The binder covered an exposed β-strand edge on a DUF4354 family protein from Entomomonas, along with the turn and side chains beside it. It was a 69-residue minibinder that paired its third strand with that edge and laid its second helix alongside. Every effect here comes from structure prediction, so real binding may differ.

Target sequence: MKKIIVSGLGLLLATSVYAASPYDTVMVRSSQGELSAVSVANKAFYVKSFNVELINIGPKPVDLSKVCFKAYDDKGKEFKVDTIDEVFTTGILKAQGHIKSFIEFASEDDAVYNTQIVKLATDCD

Starting binder: QQAKVQALALFLQNAGFKKVDARPTDNPRVVEADVETPGGRKLTVRYWYDDDDAEPRPASLARFLKALQ

Folding the sequences together gives this model.
Amino acid sequence: MKKIIVSGLGLLLATSVYAASPYDTVMVRSSQGELSAVSVANKAFYVKSFNVELINIGPKPVDLSKVCFKAYDDKGKEFKVDTIDEVFTTGILKAQGHIKSFIEFASEDDAVYNTQIVKLATDCD
Amino acid sequence: QQAKVQALALFLQNAGFKKVDARPTDNPRVVEADVETPGGRKLTVRYWYDDDDAEPRPASLARFLKALQ
Repeated sequence: MKKIIVSGLGLLLATSVYAASPYDTVMVRSSQGELSAVSVANKAFYVKSFNVELINIGPKPVDLSKVCFKAYDDKGKEFKVDTIDEVFTTGILKAQGHIKSFIEFASEDDAVYNTQIVKLATDCD
Repeated sequence: QQAKVQALALFLQNAGFKKVDARPTDNPRVVEADVETPGGRKLTVRYWYDDDDAEPRPASLARFLKALQ
């Protein structure tokens, strides 16, 4: 008797469902702000400020305690937050609510000055 | 603090920055200056003096000046 291979069931079970992020209903708007530079203890670093607005367009509140923000230049280079208003990290963003405040990004050279946009990230590693 | 403000301003002017406006901050070791680079970029410089220094150290500013062209 021919062996029954379970490969067909494996294919059905292997279909990936892209789980929606809890932040998929959060729109992020950003605008470029001030440039600054800091010299301290024989080190220098460069800072770019952004004004960032979060808008929850979904029907459910969103918990911001796990939110990560990243800035990108036009080549897709990623920069991590240096300083952030805690309103972005500790609050609940109500349905149809919005928050607008500053986020600052830094780099050890002037590369951060080329950043143009801030995005919400779900991988905070 | 007034000497630190003037020293930073002079250093930045000698490096070719324009519209240098240096000022003290609430931290007596920290001086700020608004500047315009030779290329026309506007930014704020924040310099932290070491406890024993009355003048900016050229080495601590070298990378800074190179990047602000």

Trial 1 combined L43M/L61E. In the binder's third strand, Leu43 rested against target Leu35, while Leu61 in the second helix only grazed target Ser39. The pair was predicted to be damaging, and no reliable binding arrangement emerged. A flexible methionine or a charge replacing a greasy side chain could each have been responsible. The starting design remained the parent sequence, the best so far and the base for the next mutation.

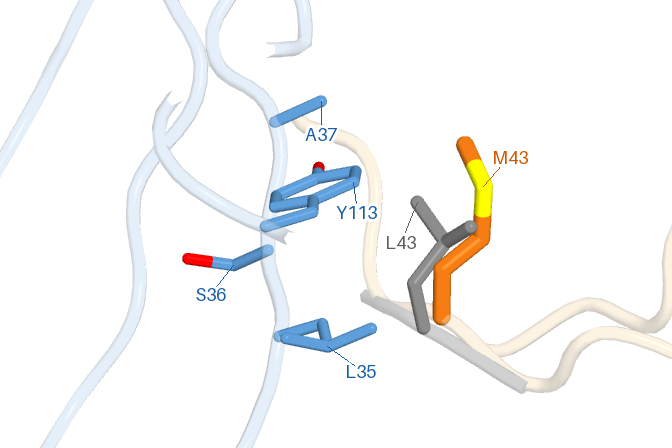
L43M overlaid on the parent's pose, with the old side chain gray, the new one orange, and target Leu35, Ser36, Ala37 and Tyr113 blue. Throughout, dashed lines are the polar contacts of just the one model drawn; the text goes by what most predictions agree on, which may be fewer bonds.

Trial 2 made R41H in the same strand, where the arginine touched target Leu35 and Tyr113 and formed a salt bridge with target Asp110. This was predicted to be damaging, again leaving no dependable complex. Histidine is shorter and mostly uncharged, so it probably could not supply the reach and charge this parent used.

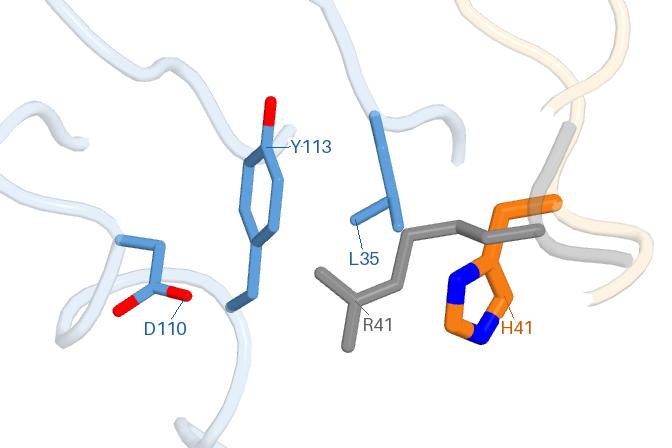
R41H with target Leu35, Asp110 and Tyr113.

Trial 3 tested T44I, at a binder residue whose backbone hydrogen-bonded to target Leu35 and Ala37. The mutation was predicted to be advantageous and entered the parent sequence. Ile44 kept both bonds and added contact with target Ser36, which also gained a hydrogen bond from binder Arg46. Isoleucine retains threonine's strand-friendly β-branching, and its larger nonpolar surface likely covered the target's edge better.

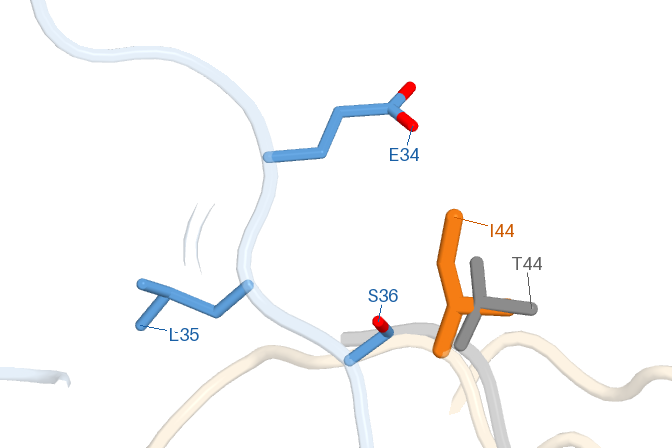
T44I with target Glu34, Leu35 and Ser36.

In trial 4, S60I replaced a serine in the second helix that hydrogen-bonded to target Asn42. It was predicted to be tolerated, with no real gain, so the parent stood. Ile60 leaned on target Ser39 and Asn42, while binder Leu68 lost touch with target Ala37. The gains and losses may simply have cancelled.

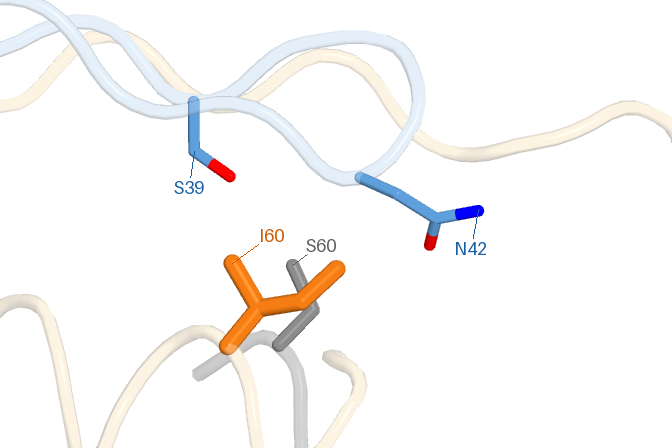
S60I with target Ser39 and Asn42, the parent overlaid on the new pose.

Trial 5 introduced F64N further along that helix, where the ring lay across target Ala37, Val38, Ser39 and Ala44. The prediction was that it would be tolerated, and the serviceable parent was left unchanged. Asn64 only brushed target Asn42, Lys43 and Ala44. Losing so much contact at no clear cost suggested that the strand pairing mattered more than this ring.

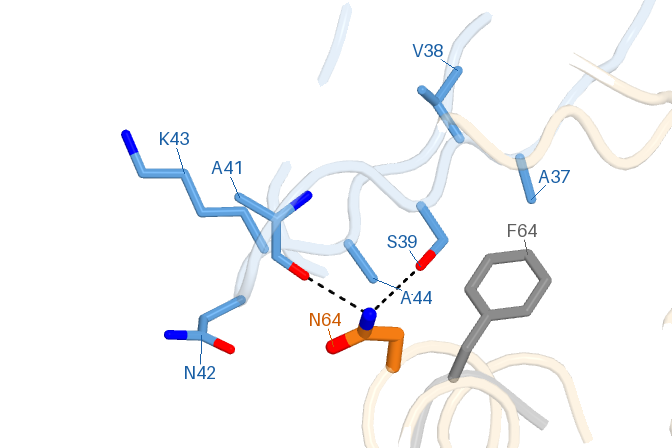
F64N with target Ala37, Val38, Ser39 and Ala41 through Ala44.

Trial 6 paired L43V/S60A, altering the leucine against target Leu35 and the serine bonded to target Asn42. Together they were predicted to be advantageous, and both were carried forward. Val43 touched target Leu35 and Ser36, whereas Ala60 made no lasting contact. Valine favors strands and alanine favors helices, so either could have helped by steadying its own part of the binder.

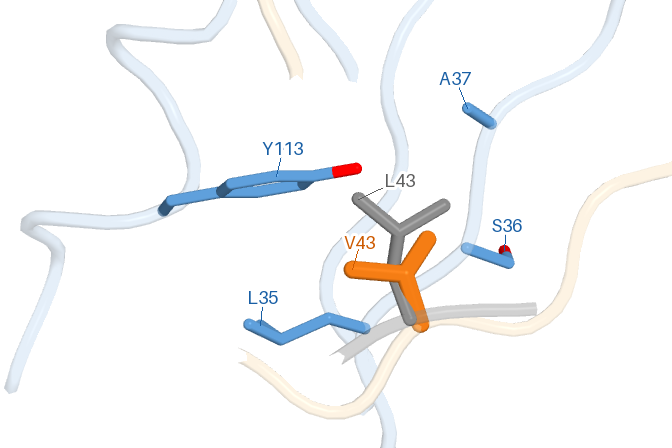
L43V with target Leu35, Ser36, Ala37 and Tyr113.

Trial 7 tried A67Q near the binder's C-terminus, where the alanine sat against target Tyr46. This was predicted to be tolerated but was not adopted. Gln67 met the same tyrosine, so the longer polar side chain apparently found room without adding anything useful.

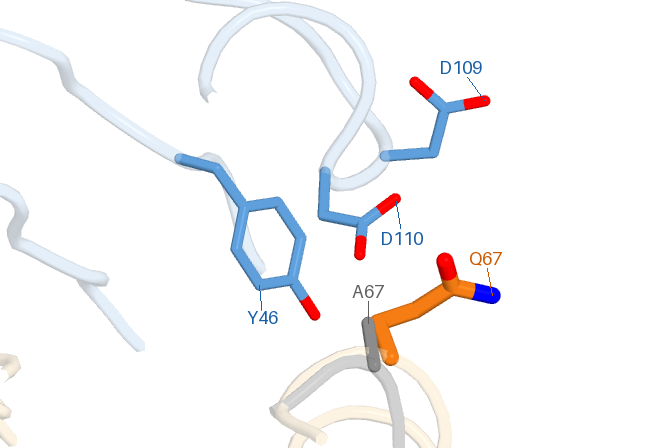
A67Q with target Tyr46, Asp109 and Asp110.

Trial 8 placed V45F in the pairing strand, at a valine with only glancing contact with target Ala37. It was predicted to be damaging. Phe45 made no better contact, and binder Leu68 came away from Ala37. The ring may have crowded the space between the binder's strand and helix.

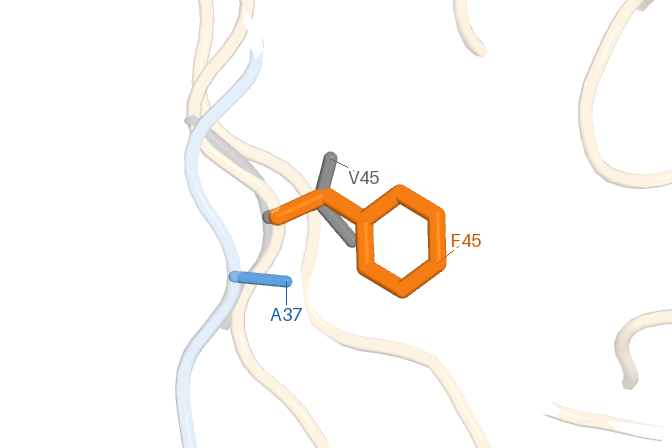
V45F with target Ala37.

Trial 9 took the same valine, still at the fringe of target Ala37, to tryptophan with V45W. This too was predicted to be damaging. Trp45 did contact target Ala37 and Ser39, hydrogen-bonding to the latter, and binder Arg63 gained bonds to target Asn42 and Tyr46. However, binder Phe64 lost target Val38, Ser39 and Ala44. Both aromatic substitutions thus seemed to disturb the helix, which new contacts did not make up for.

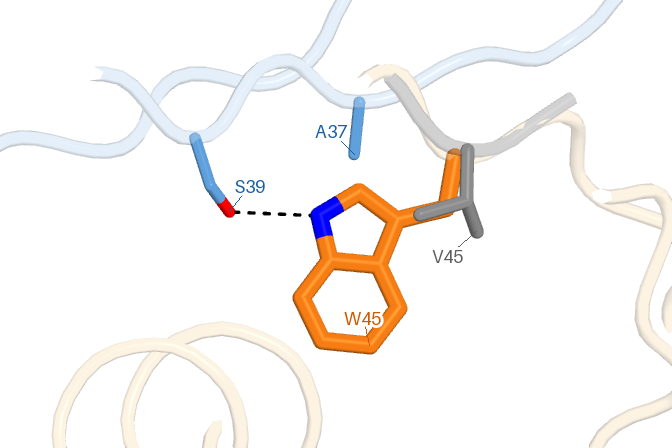
V45W with target Ala37 and Ser39.

Trial 10 made V43T, at the binder valine touching target Leu35 and Ser36. The change was predicted to be severely damaging, and no trustworthy arrangement of the complex was found. Threonine has nearly valine's shape but swaps a methyl for a hydroxyl, so the likely problem was polarity against the greasy Leu35.

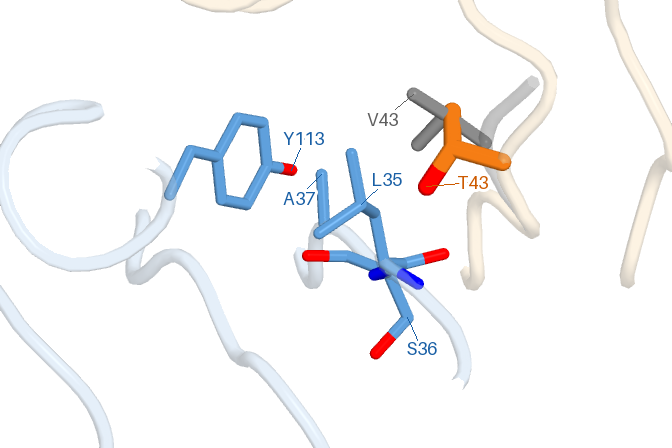
V43T overlaid on the parent's pose, with target Leu35, Ser36, Ala37 and Tyr113.

Trial 11 changed two neighbors in the pairing strand, Y47W/W48F. Binder Tyr47 lay against target Ser39, while Trp48 made a backbone hydrogen bond with Ser39 and touched both it and target Val40. The pair was predicted to be strongly advantageous and became part of the parent sequence. Phe48 kept the backbone bond and covered target Val38 and Val40, while Trp47 only skimmed Ser39.

The binder also shifted. Its Arg46 gained a salt bridge with target Glu34, and its loop residues Arg57 and Pro58 reached target Asn42 and Ser39, respectively. Binder Arg41 gave up target Asp110 and Tyr113, so that salt bridge was evidently dispensable in this pose. Phenylalanine may have fitted the two valines better than tryptophan, but neither mutation was tested alone.

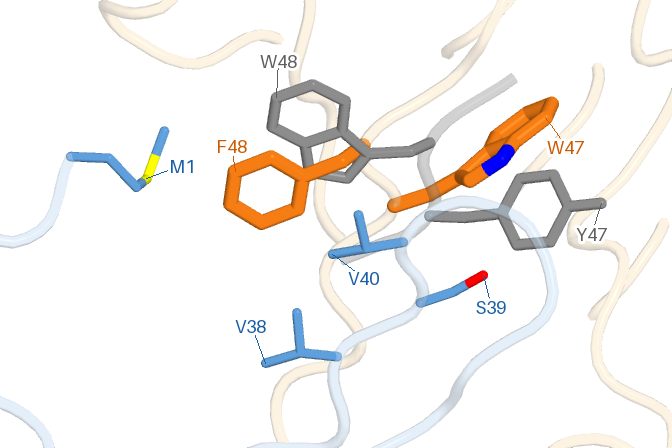
Y47W/W48F with target Met1, Val38, Ser39 and Val40.

Trial 12 moved to the binder's second strand with V30M, where the valine had no persistent target contact. The result was predicted to be damaging. Met30 also stayed off the target, yet binder Arg46 lost its bond to target Ser36 and Phe64 lost target Ala37, while Leu68 gained target Tyr113. Any effect was presumably indirect, perhaps through the binder's own sheet.

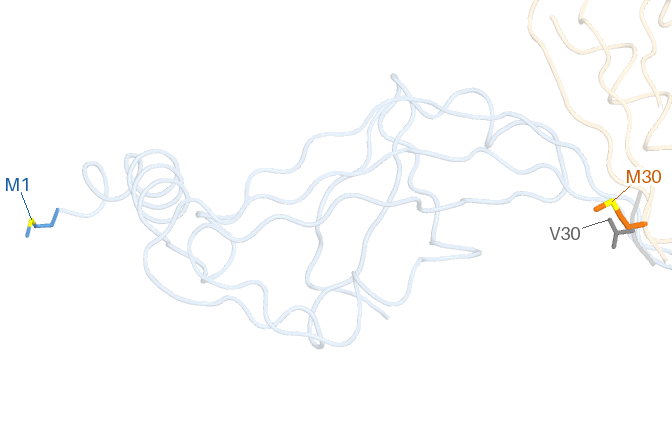
V30M with target Met1.

Trial 13 combined F48L/A67Q. Binder Phe48 spanned target Val38 and Val40 and bonded to the Ser39 backbone, and Ala67 now had no regular target contact. This combination was predicted to be damaging. Leu48 retained the backbone bond and Val40 but lost Val38, and Gln67 stayed clear of the target. Poorer coverage of the valines was a plausible cause, although the glutamine could have contributed.

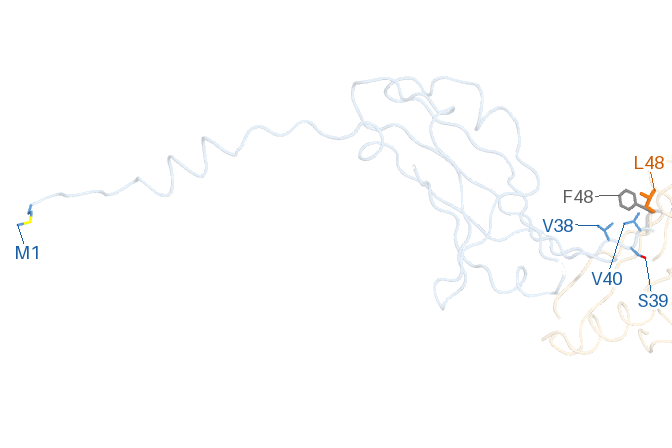
F48L with target Met1, Val38, Ser39 and Val40.

Trial 14 restored the original leucine with V43L, where the valine by now touched target Leu35, Ser36 and Tyr113. The reversal was predicted to be very damaging. Leu43 reached only Leu35, the binder shifted, Arg46 lost its bond to target Ser36, and Pro58 left target Ser39 and Asn42. Taken with the threonine result, this suggested that the position needed a side chain both compact and nonpolar.

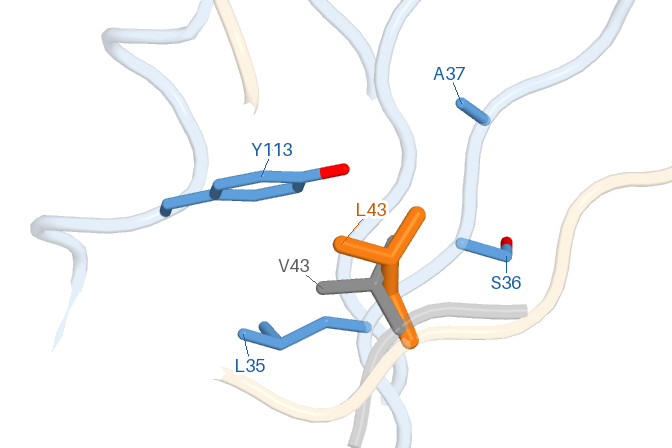
V43L with target Leu35, Ser36, Ala37 and Tyr113.

Trial 15 tested E55P/A67Q, at a loop residue and a helix residue of the binder that both lacked stable target contacts. Jointly they were predicted to be highly damaging. Pro55 stayed off the target, and Gln67 met target Tyr46 and Asp109 in a shifted pose. Binder Arg41 regained its salt bridge with target Asp110, but Arg57 lost target Ala41 and Pro58 lost target Ser39 and Asn42. Proline's rigid backbone may have reshaped the loop, though its role was not isolated.

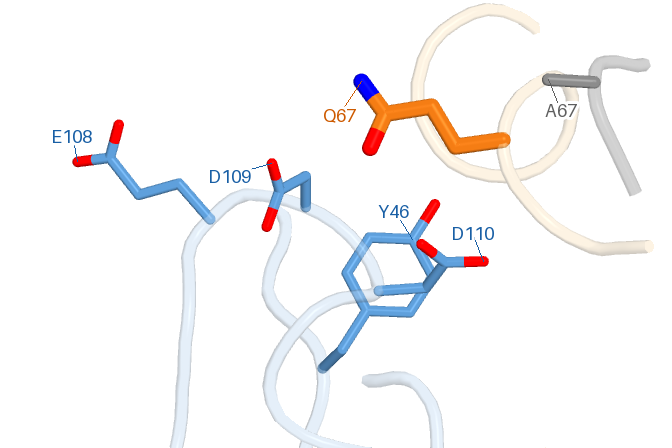
A67Q with target Tyr46, Glu108, Asp109 and Asp110, the parent overlaid on the new pose.

Trial 16 joined N14Q/A67Q, one mutation in each binder helix, with neither original residue consistently touching the target. The outcome was predicted to be damaging. Neither glutamine made steady contact, but binder Arg46 lost target Ser36, and Leu68 gained target Asp110 and Tyr113 as Phe64 left Ala37 and Asp110. The contacts did not show how either mutation would cause this.

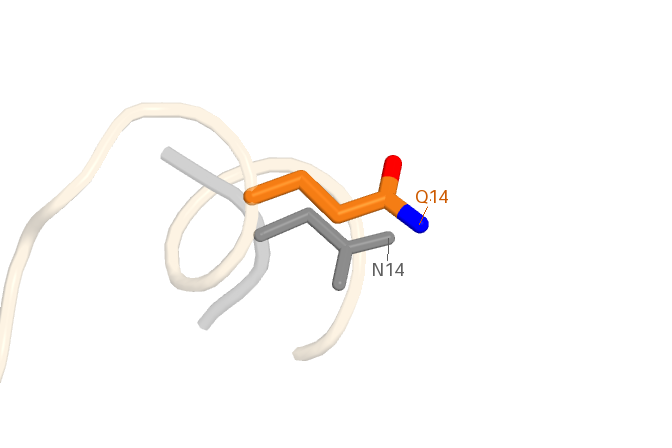
N14Q, with no target residue near enough to draw.

Trial 17 made K18R/F48L. Binder Lys18 sat in a loop without lasting target contact, and Phe48 covered target Val38 and Val40. The pair was predicted to be severely damaging. Arg18 made no regular contact, Leu48 again missed Val38, and binder Pro58 lost target Ser39 and Asn42. Both variants carrying Leu48 had now fared worse, pointing toward a preference for the ring, although each included a second mutation.

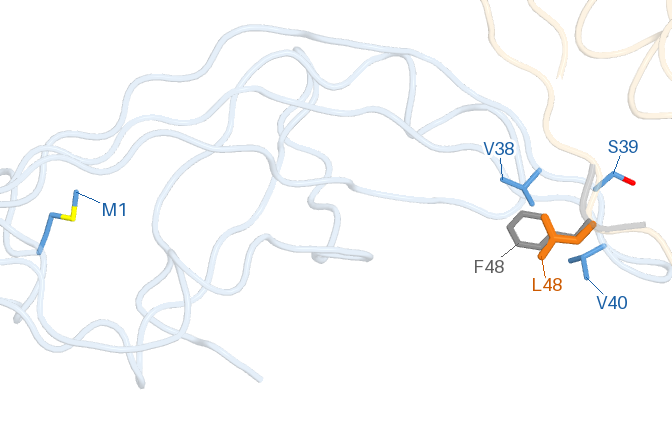
F48L with target Met1, Val38, Ser39 and Val40.

The best design overall came from trial 11. It carried L43V/T44I/Y47W/W48F/S60A and was predicted to be a large improvement on the start.

Final binder: QQAKVQALALFLQNAGFKKVDARPTDNPRVVEADVETPGGRKVIVRWFYDDDDAEPRPAALARFLKALQ

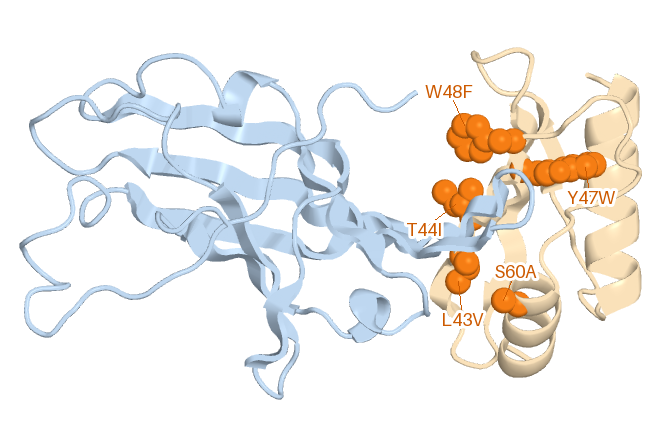
The final complex, with the target pale blue, the binder pale orange, and side chains that differ from the start as orange spheres.

For this target, the predictions favored a binder strand paired with the backbone of Leu35, Ala37 and Ser39, here through binder positions 44, 46 and 48. Along it, they favored a compact nonpolar valine at 43 against target Leu35, Ser36 and Tyr113, isoleucine at 44 over target Glu34 and Ser36, and probably phenylalanine at 48 across target Val38 and Val40, which arrived together with Trp47. Binder Arg46 supplied polar links to target Glu34 and Ser36, and Arg57 and Pro58 covered the target's turn around Asn42, though none of these three was mutated. Arginine was preferred to histidine at 41 in the starting pose, but it ended up near the like charge of target Lys48.

Helix positions 60, 64 and 67 accepted the single mutations tried in earlier parents, although every later pair containing A67Q fared worse. The predictions argued against threonine or leucine at 43, aromatic bulk at 45 and methionine at 30, and, less certainly, against leucine at 48 and changes that drew the binder's loop off the target's turn.